# Mutating a minibinder against a RidA family protein

The target was a RidA family protein with this sequence: MVRRAISPDELAETPYNHVIVDGGNIYMAGQVPRDSDGNIVGDDLETQSRKTFENIGILLEEVEKDFNDIAKITVYIMGKQETLDGYKKVYNEVFSEPYPCQTVIGTRPLGDSPVMIEIEAEVPME

The starting minibinder had this sequence: MSTIRLEAEAEYDDEGKAAAKALMDAADAIADALGDRVISDTWEMNPGPEFESFTLVITVEIEDR

Predicted starting complex, target first:
């Protein structure tokens, strides 16, 4: 099977492919809350989470999957957040039973970053 | 490398969130006190399926000499 690379017009141009389909596997790059022009959408965690999941939805559609096909998400929180309430709200809107495996990871930031969240999704072909 | 580890397991409610914040603040204070010796200060949260609960692990990695 020939490796297939996918970079939809709806997402920002990047030096990496947003999706690779190879050997019966789907590999998705981590998504951030950027529009097609590369601008960060939102200045709070809820808005950025919503945009990030929107971008994931675009990639899922390209490979004929939906959110319930996601087996695991890894969520990277960048910058200090008092709570994860904004993210939790969107997560509960996007997913239903059976829920994906989920790990949320954060680091102590030293600089300014307008990007608050990045999400990696693992989607099985079957 | 030396490691300081803080852990909690709680409901995702006002009390559990307050506990998580307290641990994050404590980890920040420890990292501030250790200064340049801190290699990384990270946390990992594993929420329950409906985000009703969580485990939290905070890890401060320290440079050995």

All structures here, and all verdicts on whether a mutation strengthened, weakened or maintained binding, were computed rather than measured.

## 1. M24F/N46V

The M24F/N46V variant was expected to be a much weaker binder than the starting design. Asn46, on the binder's second strand, had made hydrogen bonds to the target's Thr103 and the backbone of Gln102, while Met24, in the first helix, had no consistent partner. The variant could not be placed reliably on the target. Valine's side chain cannot form hydrogen bonds, making N46V the likelier cause, and the starting design was kept.

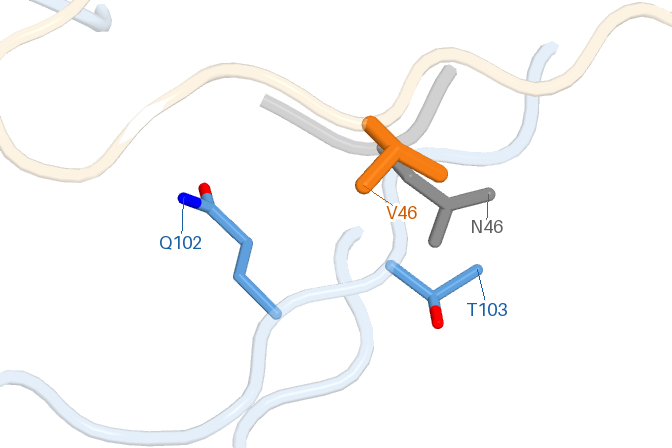
N46V beside target residues Gln102 and Thr103, with the old side chain in gray, the new one in orange and the target's residues in blue. Here and below, any dashes link polar atoms that lie close in one sampled model; some don't hold up in repeat predictions, and the text doesn't count them.

## 2. K21M/E44N

With K21M/E44N, the prediction was a far weaker binder, so neither mutation was kept. The binder's Lys21, in the first helix, had only grazed the target's Glu82, and Glu44, on the second strand, had rested against the target's Thr103. No dependable bound structure emerged. Asparagine is generally a poor strand former and may have unsettled this segment, but those modest contacts do not explain so large a drop.

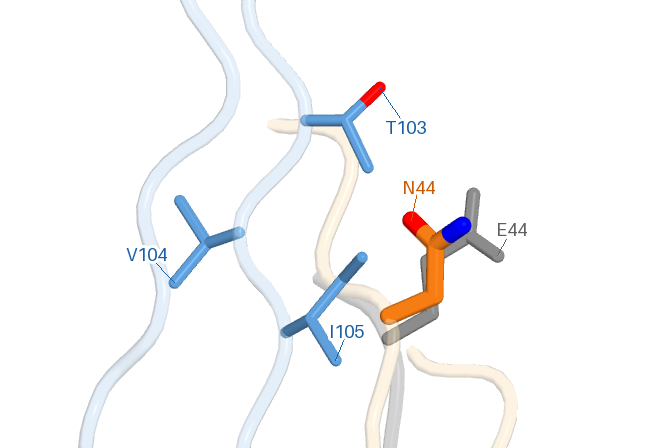
E44N with the target's Thr103, Val104 and Ile105.

## 3. M24F/D41V

M24F/D41V was expected to be a stronger binder and became the best design so far. Asp41, on the binder's second strand, had formed a salt bridge with the target's Arg108. Valine gave that up but kept the backbone hydrogen bond and close contact with the arginine. The new Phe24 also lay against Arg108, and the binder's Trp43 extended its contacts to the target's Thr107 and Arg108.

Valine favors strands, and aromatic rings pair well with arginine's flat charged group, so better packing may have outweighed the lost salt bridge. Neither mutation can be credited alone.

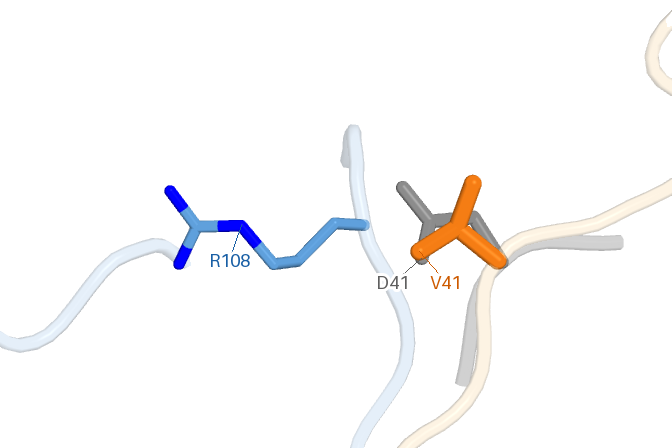
D41V next to the target's Arg108.

## 4. W43H/F51D

W43H/F51D gave what was expected to be a much weaker binder, and was dropped. Trp43, on the binder's second strand, had covered the target's Ile77 and the stretch from Val104 to Arg108. Phe51, in a binder loop, had nestled among the target's Leu84, Tyr87, Lys88 and Tyr91. The variant had no convincing position on the target, plausibly because a smaller polar ring and a negative charge were poor substitutes for two large hydrophobic groups.

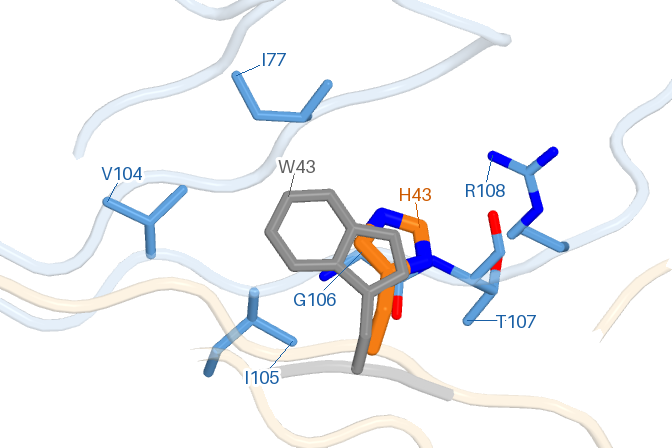
W43H laid onto the earlier design's pose, with the target's Ile77 and Val104 through Arg108.

## 5. D28T/P49M

The D28T/P49M variant was set aside as a far weaker predicted binder. In the best design so far, the helix residue Asp28 formed a salt bridge with the target's Arg108. The binder's loop residue Pro49 touched the target's Tyr99 and hydrogen-bonded through its backbone to Tyr91. Threonine removed the charge and methionine removed proline's rigidity, and either loss could explain why the new complex was so uncertain.

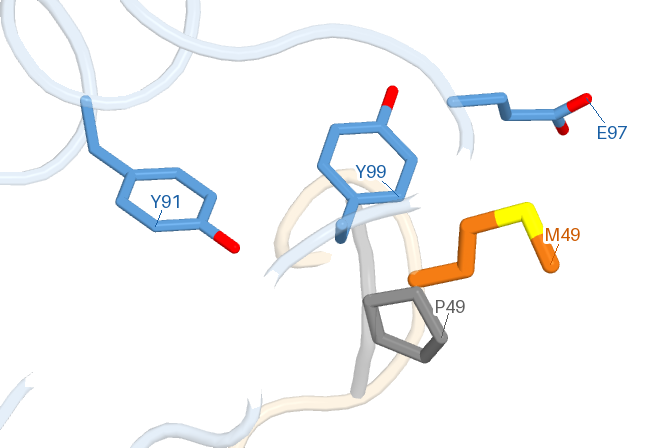
P49M near the target's Tyr91, Glu97 and Tyr99.

## 6. D28E/V41M

Combining D28E with V41M was expected to make a much weaker binder, and the pair was not adopted. The binder's Asp28 and Val41 had both engaged the target's Arg108, one by charge and the other by packing and a backbone hydrogen bond. Both replacements kept the general chemistry but were longer. They may have crowded the arginine, although the variant's model was too unreliable to show this.

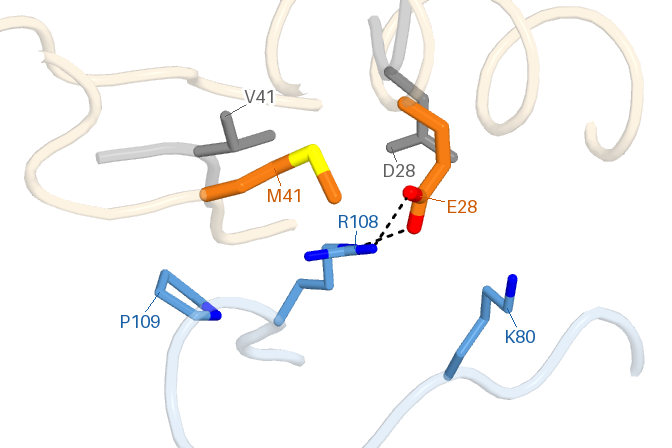
V41M and D28E with the target's Lys80, Arg108 and Pro109.

## 7. E44D/E50D

For E44D/E50D, a far weaker binder was expected, and both glutamates stayed. The binder's Glu44 had leaned on the target's Thr103, and its loop residue Glu50 on the target's Tyr99. Aspartate has the same charge but one carbon fewer, and it is less comfortable in a strand. Shorter reach or a less stable strand might explain why no trustworthy complex was found.

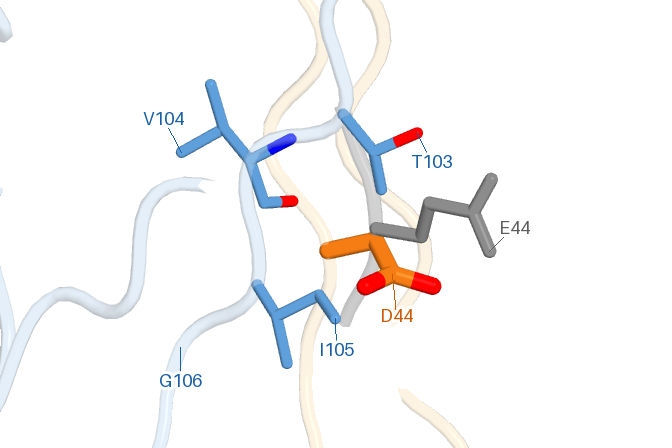
E44D alongside the target's Thr103 through Gly106.

## 8. Y12R/F24I

Y12R/F24I was expected to be a much weaker binder and went no further. Tyr12, in a binder loop, had lain against the target's Leu84 and Lys88 while hydrogen-bonding to Asp85 and to the backbone of Leu84 and Asp85. The binder's Phe24 had flanked the target's Arg108. An arginine might in principle pair with Asp85, but no clear binding arrangement appeared. Losing one or both aromatic rings probably cost too much fit.

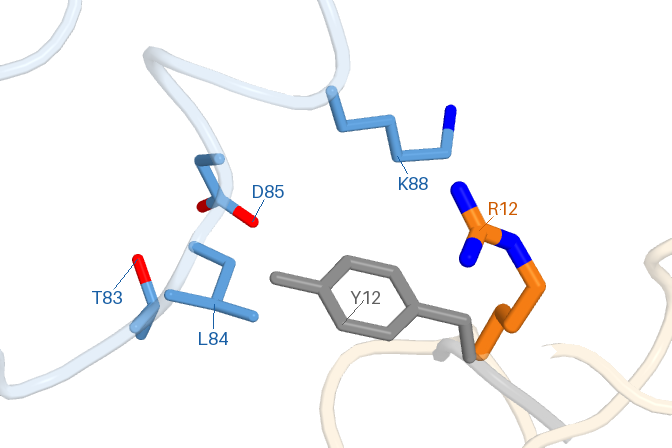
Y12R overlaid on the earlier design's pose, with the target's Thr83, Leu84, Asp85 and Lys88.

## 9. E50I/F51Y

Two neighboring mutations, E50I/F51Y, produced a far weaker predicted binder and were discarded. The binder's Glu50 had touched the target's Tyr99, while Phe51 sat against Leu84 and the target helix carrying Tyr87, Lys88 and Tyr91. The variant's contacts could not be established. Tyrosine's added hydroxyl may have been hard to accommodate, or the branched isoleucine may have distorted the loop.

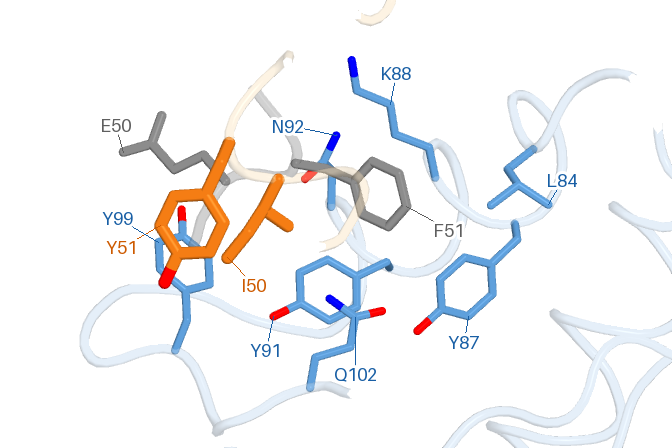
F51Y and E50I among target residues including Tyr87, Lys88, Tyr91 and Tyr99.

## 10. Y12I/M45D

After Y12I/M45D, the design was expected to be a much weaker binder, so both mutations were reverted. Met45, on the binder's second strand, had paired its backbone with the target's Val104 and laid its side chain against Leu84. Aspartate likely suited that greasy neighbor poorly, and isoleucine could not supply the side-chain hydrogen bonds of the binder's Tyr12. The variant lacked a credible bound position.

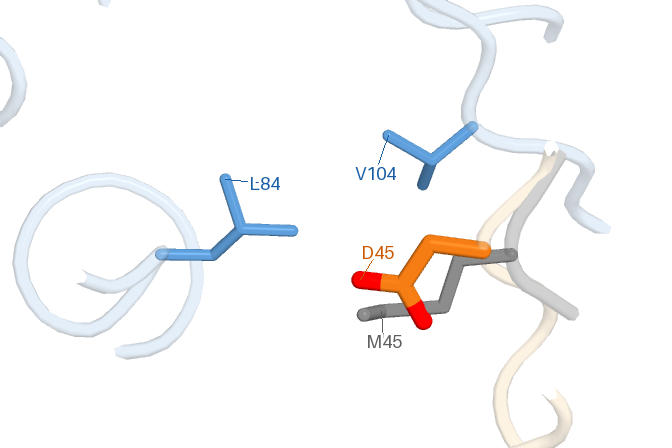
M45D superimposed on the earlier design's pose, with the target's Leu84 and Val104.

## 11. V41T/W43F

V41T/W43F was expected to be a far weaker binder and was not carried forward. The binder's Val41 and Trp43 had made backbone hydrogen bonds to the target's Arg108 and Gly106, respectively, and both had contacted Arg108. Although the substitutions were fairly conservative, the complex could no longer be modelled with confidence. Phenylalanine may have covered too little of the target's strand, or threonine may have added polarity where a methyl group fitted better.

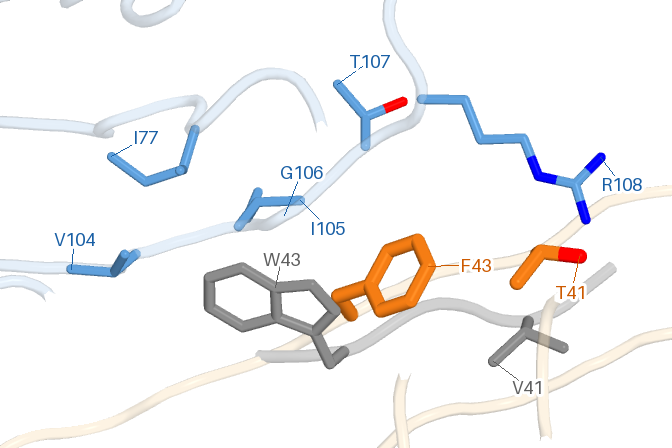
W43F and V41T with the target's Ile77 and Val104 through Arg108.

## 12. Y12F/V41L

The expectation for Y12F/V41L was a much weaker binder, leaving the best design so far unchanged. Phenylalanine kept the ring of the binder's Tyr12 but lacked the hydroxyl for hydrogen bonding around the target's Leu84 and Asp85. Leucine is bulkier and less strand-favoring than the valine that had sat beside the target's Arg108. Either difference could account for the variant's doubtful placement.

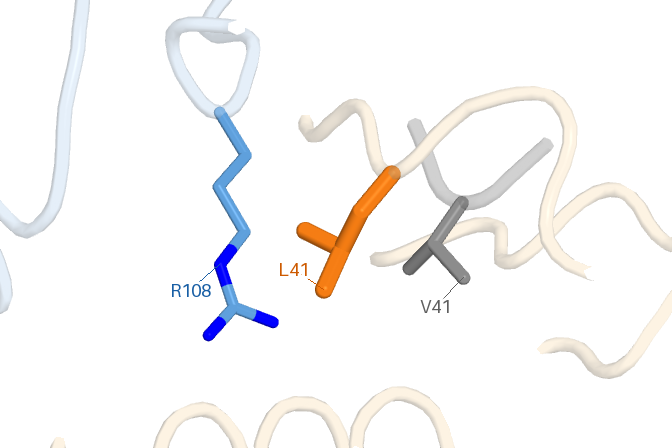
V41L beside the target's Arg108.

## 13. M1H/E50K

With M1H/E50K, the design was expected to be a stronger binder, and it became the best design so far. Binder position 1 made no lasting target contact before or after. Lys50 kept the contact with the target's Tyr99 and gained a hydrogen bond from its backbone to the target's Asn92.

In the starting design, Glu50 had been close to the like-charged Glu97 of the target, so a positive residue may have suited this area better. That points to E50K, though it was not tested alone and no new salt bridge appeared.

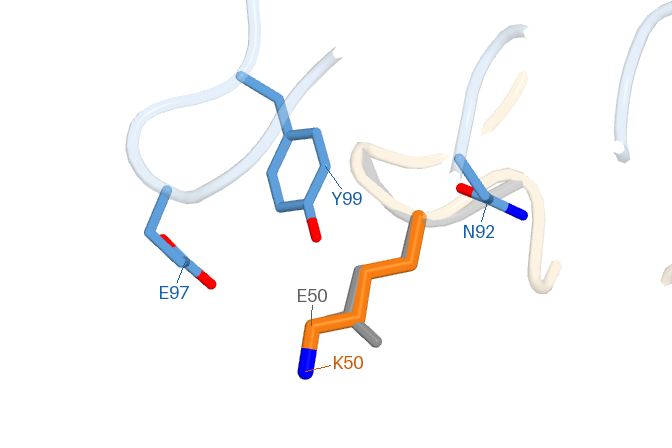
E50K with the target's Asn92, Glu97 and Tyr99.

## 14. A26R/D64N

Adding A26R/D64N was expected to give a stronger binder, and this variant took over as the best design so far. Neither position 26, in the binder's first helix, nor position 64, near its end, had a steady target partner in either form. Elsewhere, the binder's Trp43 gained a hydrogen bond to the backbone of the target's Thr107. An indirect effect is possible, but contacts at the mutated sites do not explain the gain.

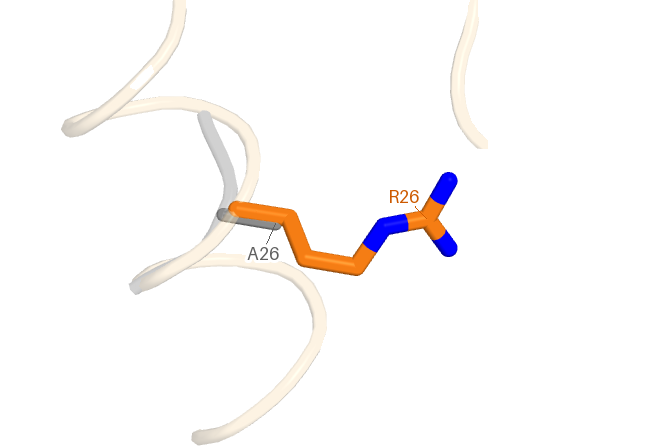
A26R, with no target residue close enough to be drawn.

## 15. K50Y/F51Q

K50Y/F51Q was expected to be a much weaker binder and was rejected. The binder's Lys50 had engaged the target's Asn92 and Tyr99, and Phe51 had fitted against the target's Tyr87, Lys88, Tyr91 and Gln102. No reliable interface remained to inspect. Trading phenylalanine's ring for a flexible, polar glutamine seems the likelier problem, though losing the lysine may have contributed.

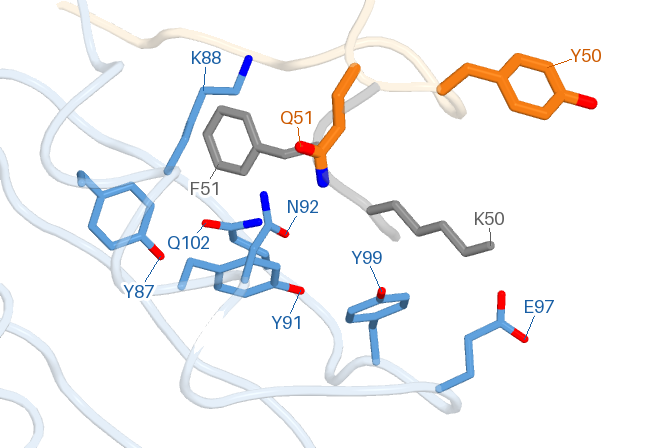
F51Q and K50Y amid target residues including Tyr87, Tyr91, Asn92 and Tyr99.

## 16. K17R/M45Y

From K17R/M45Y came a far weaker predicted binder, which was not retained. Lys17, in the binder's first helix, had touched the target's Thr83 and formed a salt bridge with Asp85. Arginine preserved that charge, whereas tyrosine put a rigid ring where the binder's flexible Met45 had met the target's Leu84. Crowding at position 45 is a reasonable guess, but the variant's position was too uncertain to confirm it.

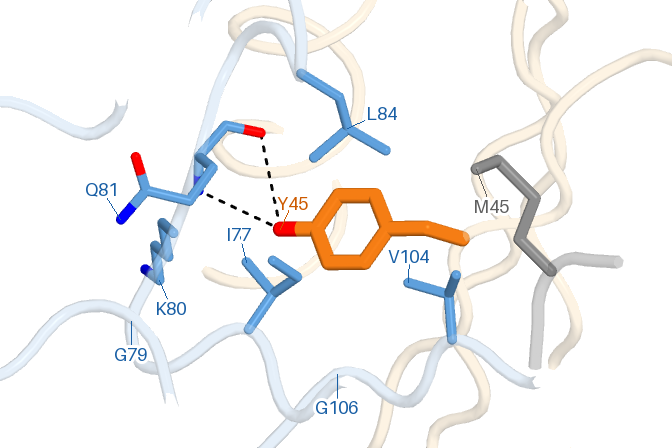
M45Y surrounded by target residues including Ile77, Lys80, Leu84 and Val104.

## 17. M45Y/P49K

M45Y/P49K was expected to be a much weaker binder, and the best design so far stood. Besides replacing the methionine next to the target's Leu84, it removed the binder proline that had contacted the target's Tyr91 and Tyr99. Again no convincing complex resulted. Both variants with Tyr45 fared poorly, but so did both that lost Pro49, so extra bulk and a loosened loop each remained possible causes.

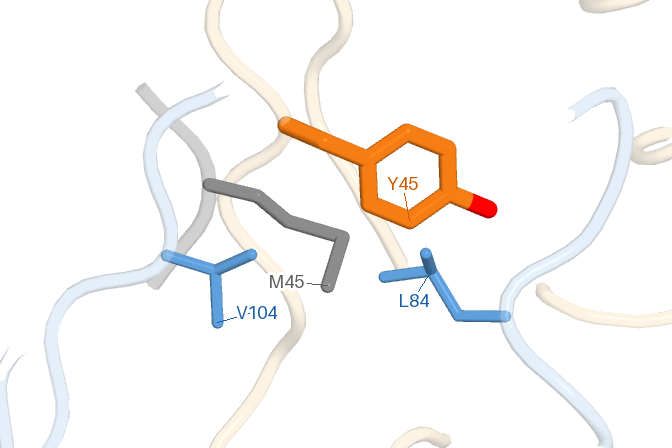
M45Y with the target's Leu84 and Val104.

## What this target wants from a binder

The best design overall was variant 14, carrying M1H/M24F/A26R/D41V/E50K/D64N, and it was expected to be a much stronger binder than the starting design.

Its sequence was: HSTIRLEAEAEYDDEGKAAAKALFDRADAIADALGDRVISVTWEMNPGPKFESFTLVITVEIENR

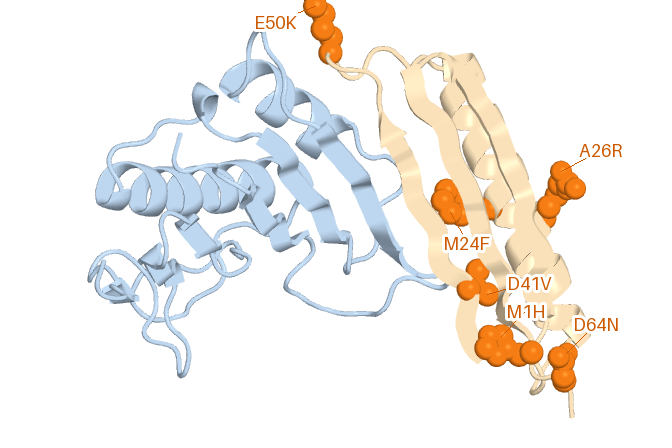
The whole final complex, with the target in pale blue, the binder in pale orange and the side chains that differ from the start as orange spheres.

The predictions favored a binder strand running along the target from Gln102 to Arg108, held by backbone hydrogen bonds from binder positions 41, 43 and 45. The preferred side chains there were a compact valine, a broad tryptophan and a flexible, hydrophobic methionine, respectively. The binder's Glu44 added contact and Asn46 added hydrogen bonds. Around the target's Arg108, the favored arrangement also included an aromatic ring at binder position 24 and a short acidic side chain at 28.

On the target surface from Thr83 to Asn92, the models favored the binder's Tyr12 with its hydroxyl, a positive Lys17 opposite the target's Asp85, and a nonpolar ring at binder position 51. Leading into that ring, they preferred a rigid Pro49 and lysine over glutamate at 50.

The predictions argued against smaller rings at binder position 43, polar groups at 51, charge or extra bulk at 45, longer side chains at 41, and replacing Tyr12 or Pro49. Every variant carried two mutations, so these preferences are inferences about individual positions. Even conservative pairs fared badly, and all the predicted gains came with Tyr12, Trp43, Met45 and Phe51 left intact.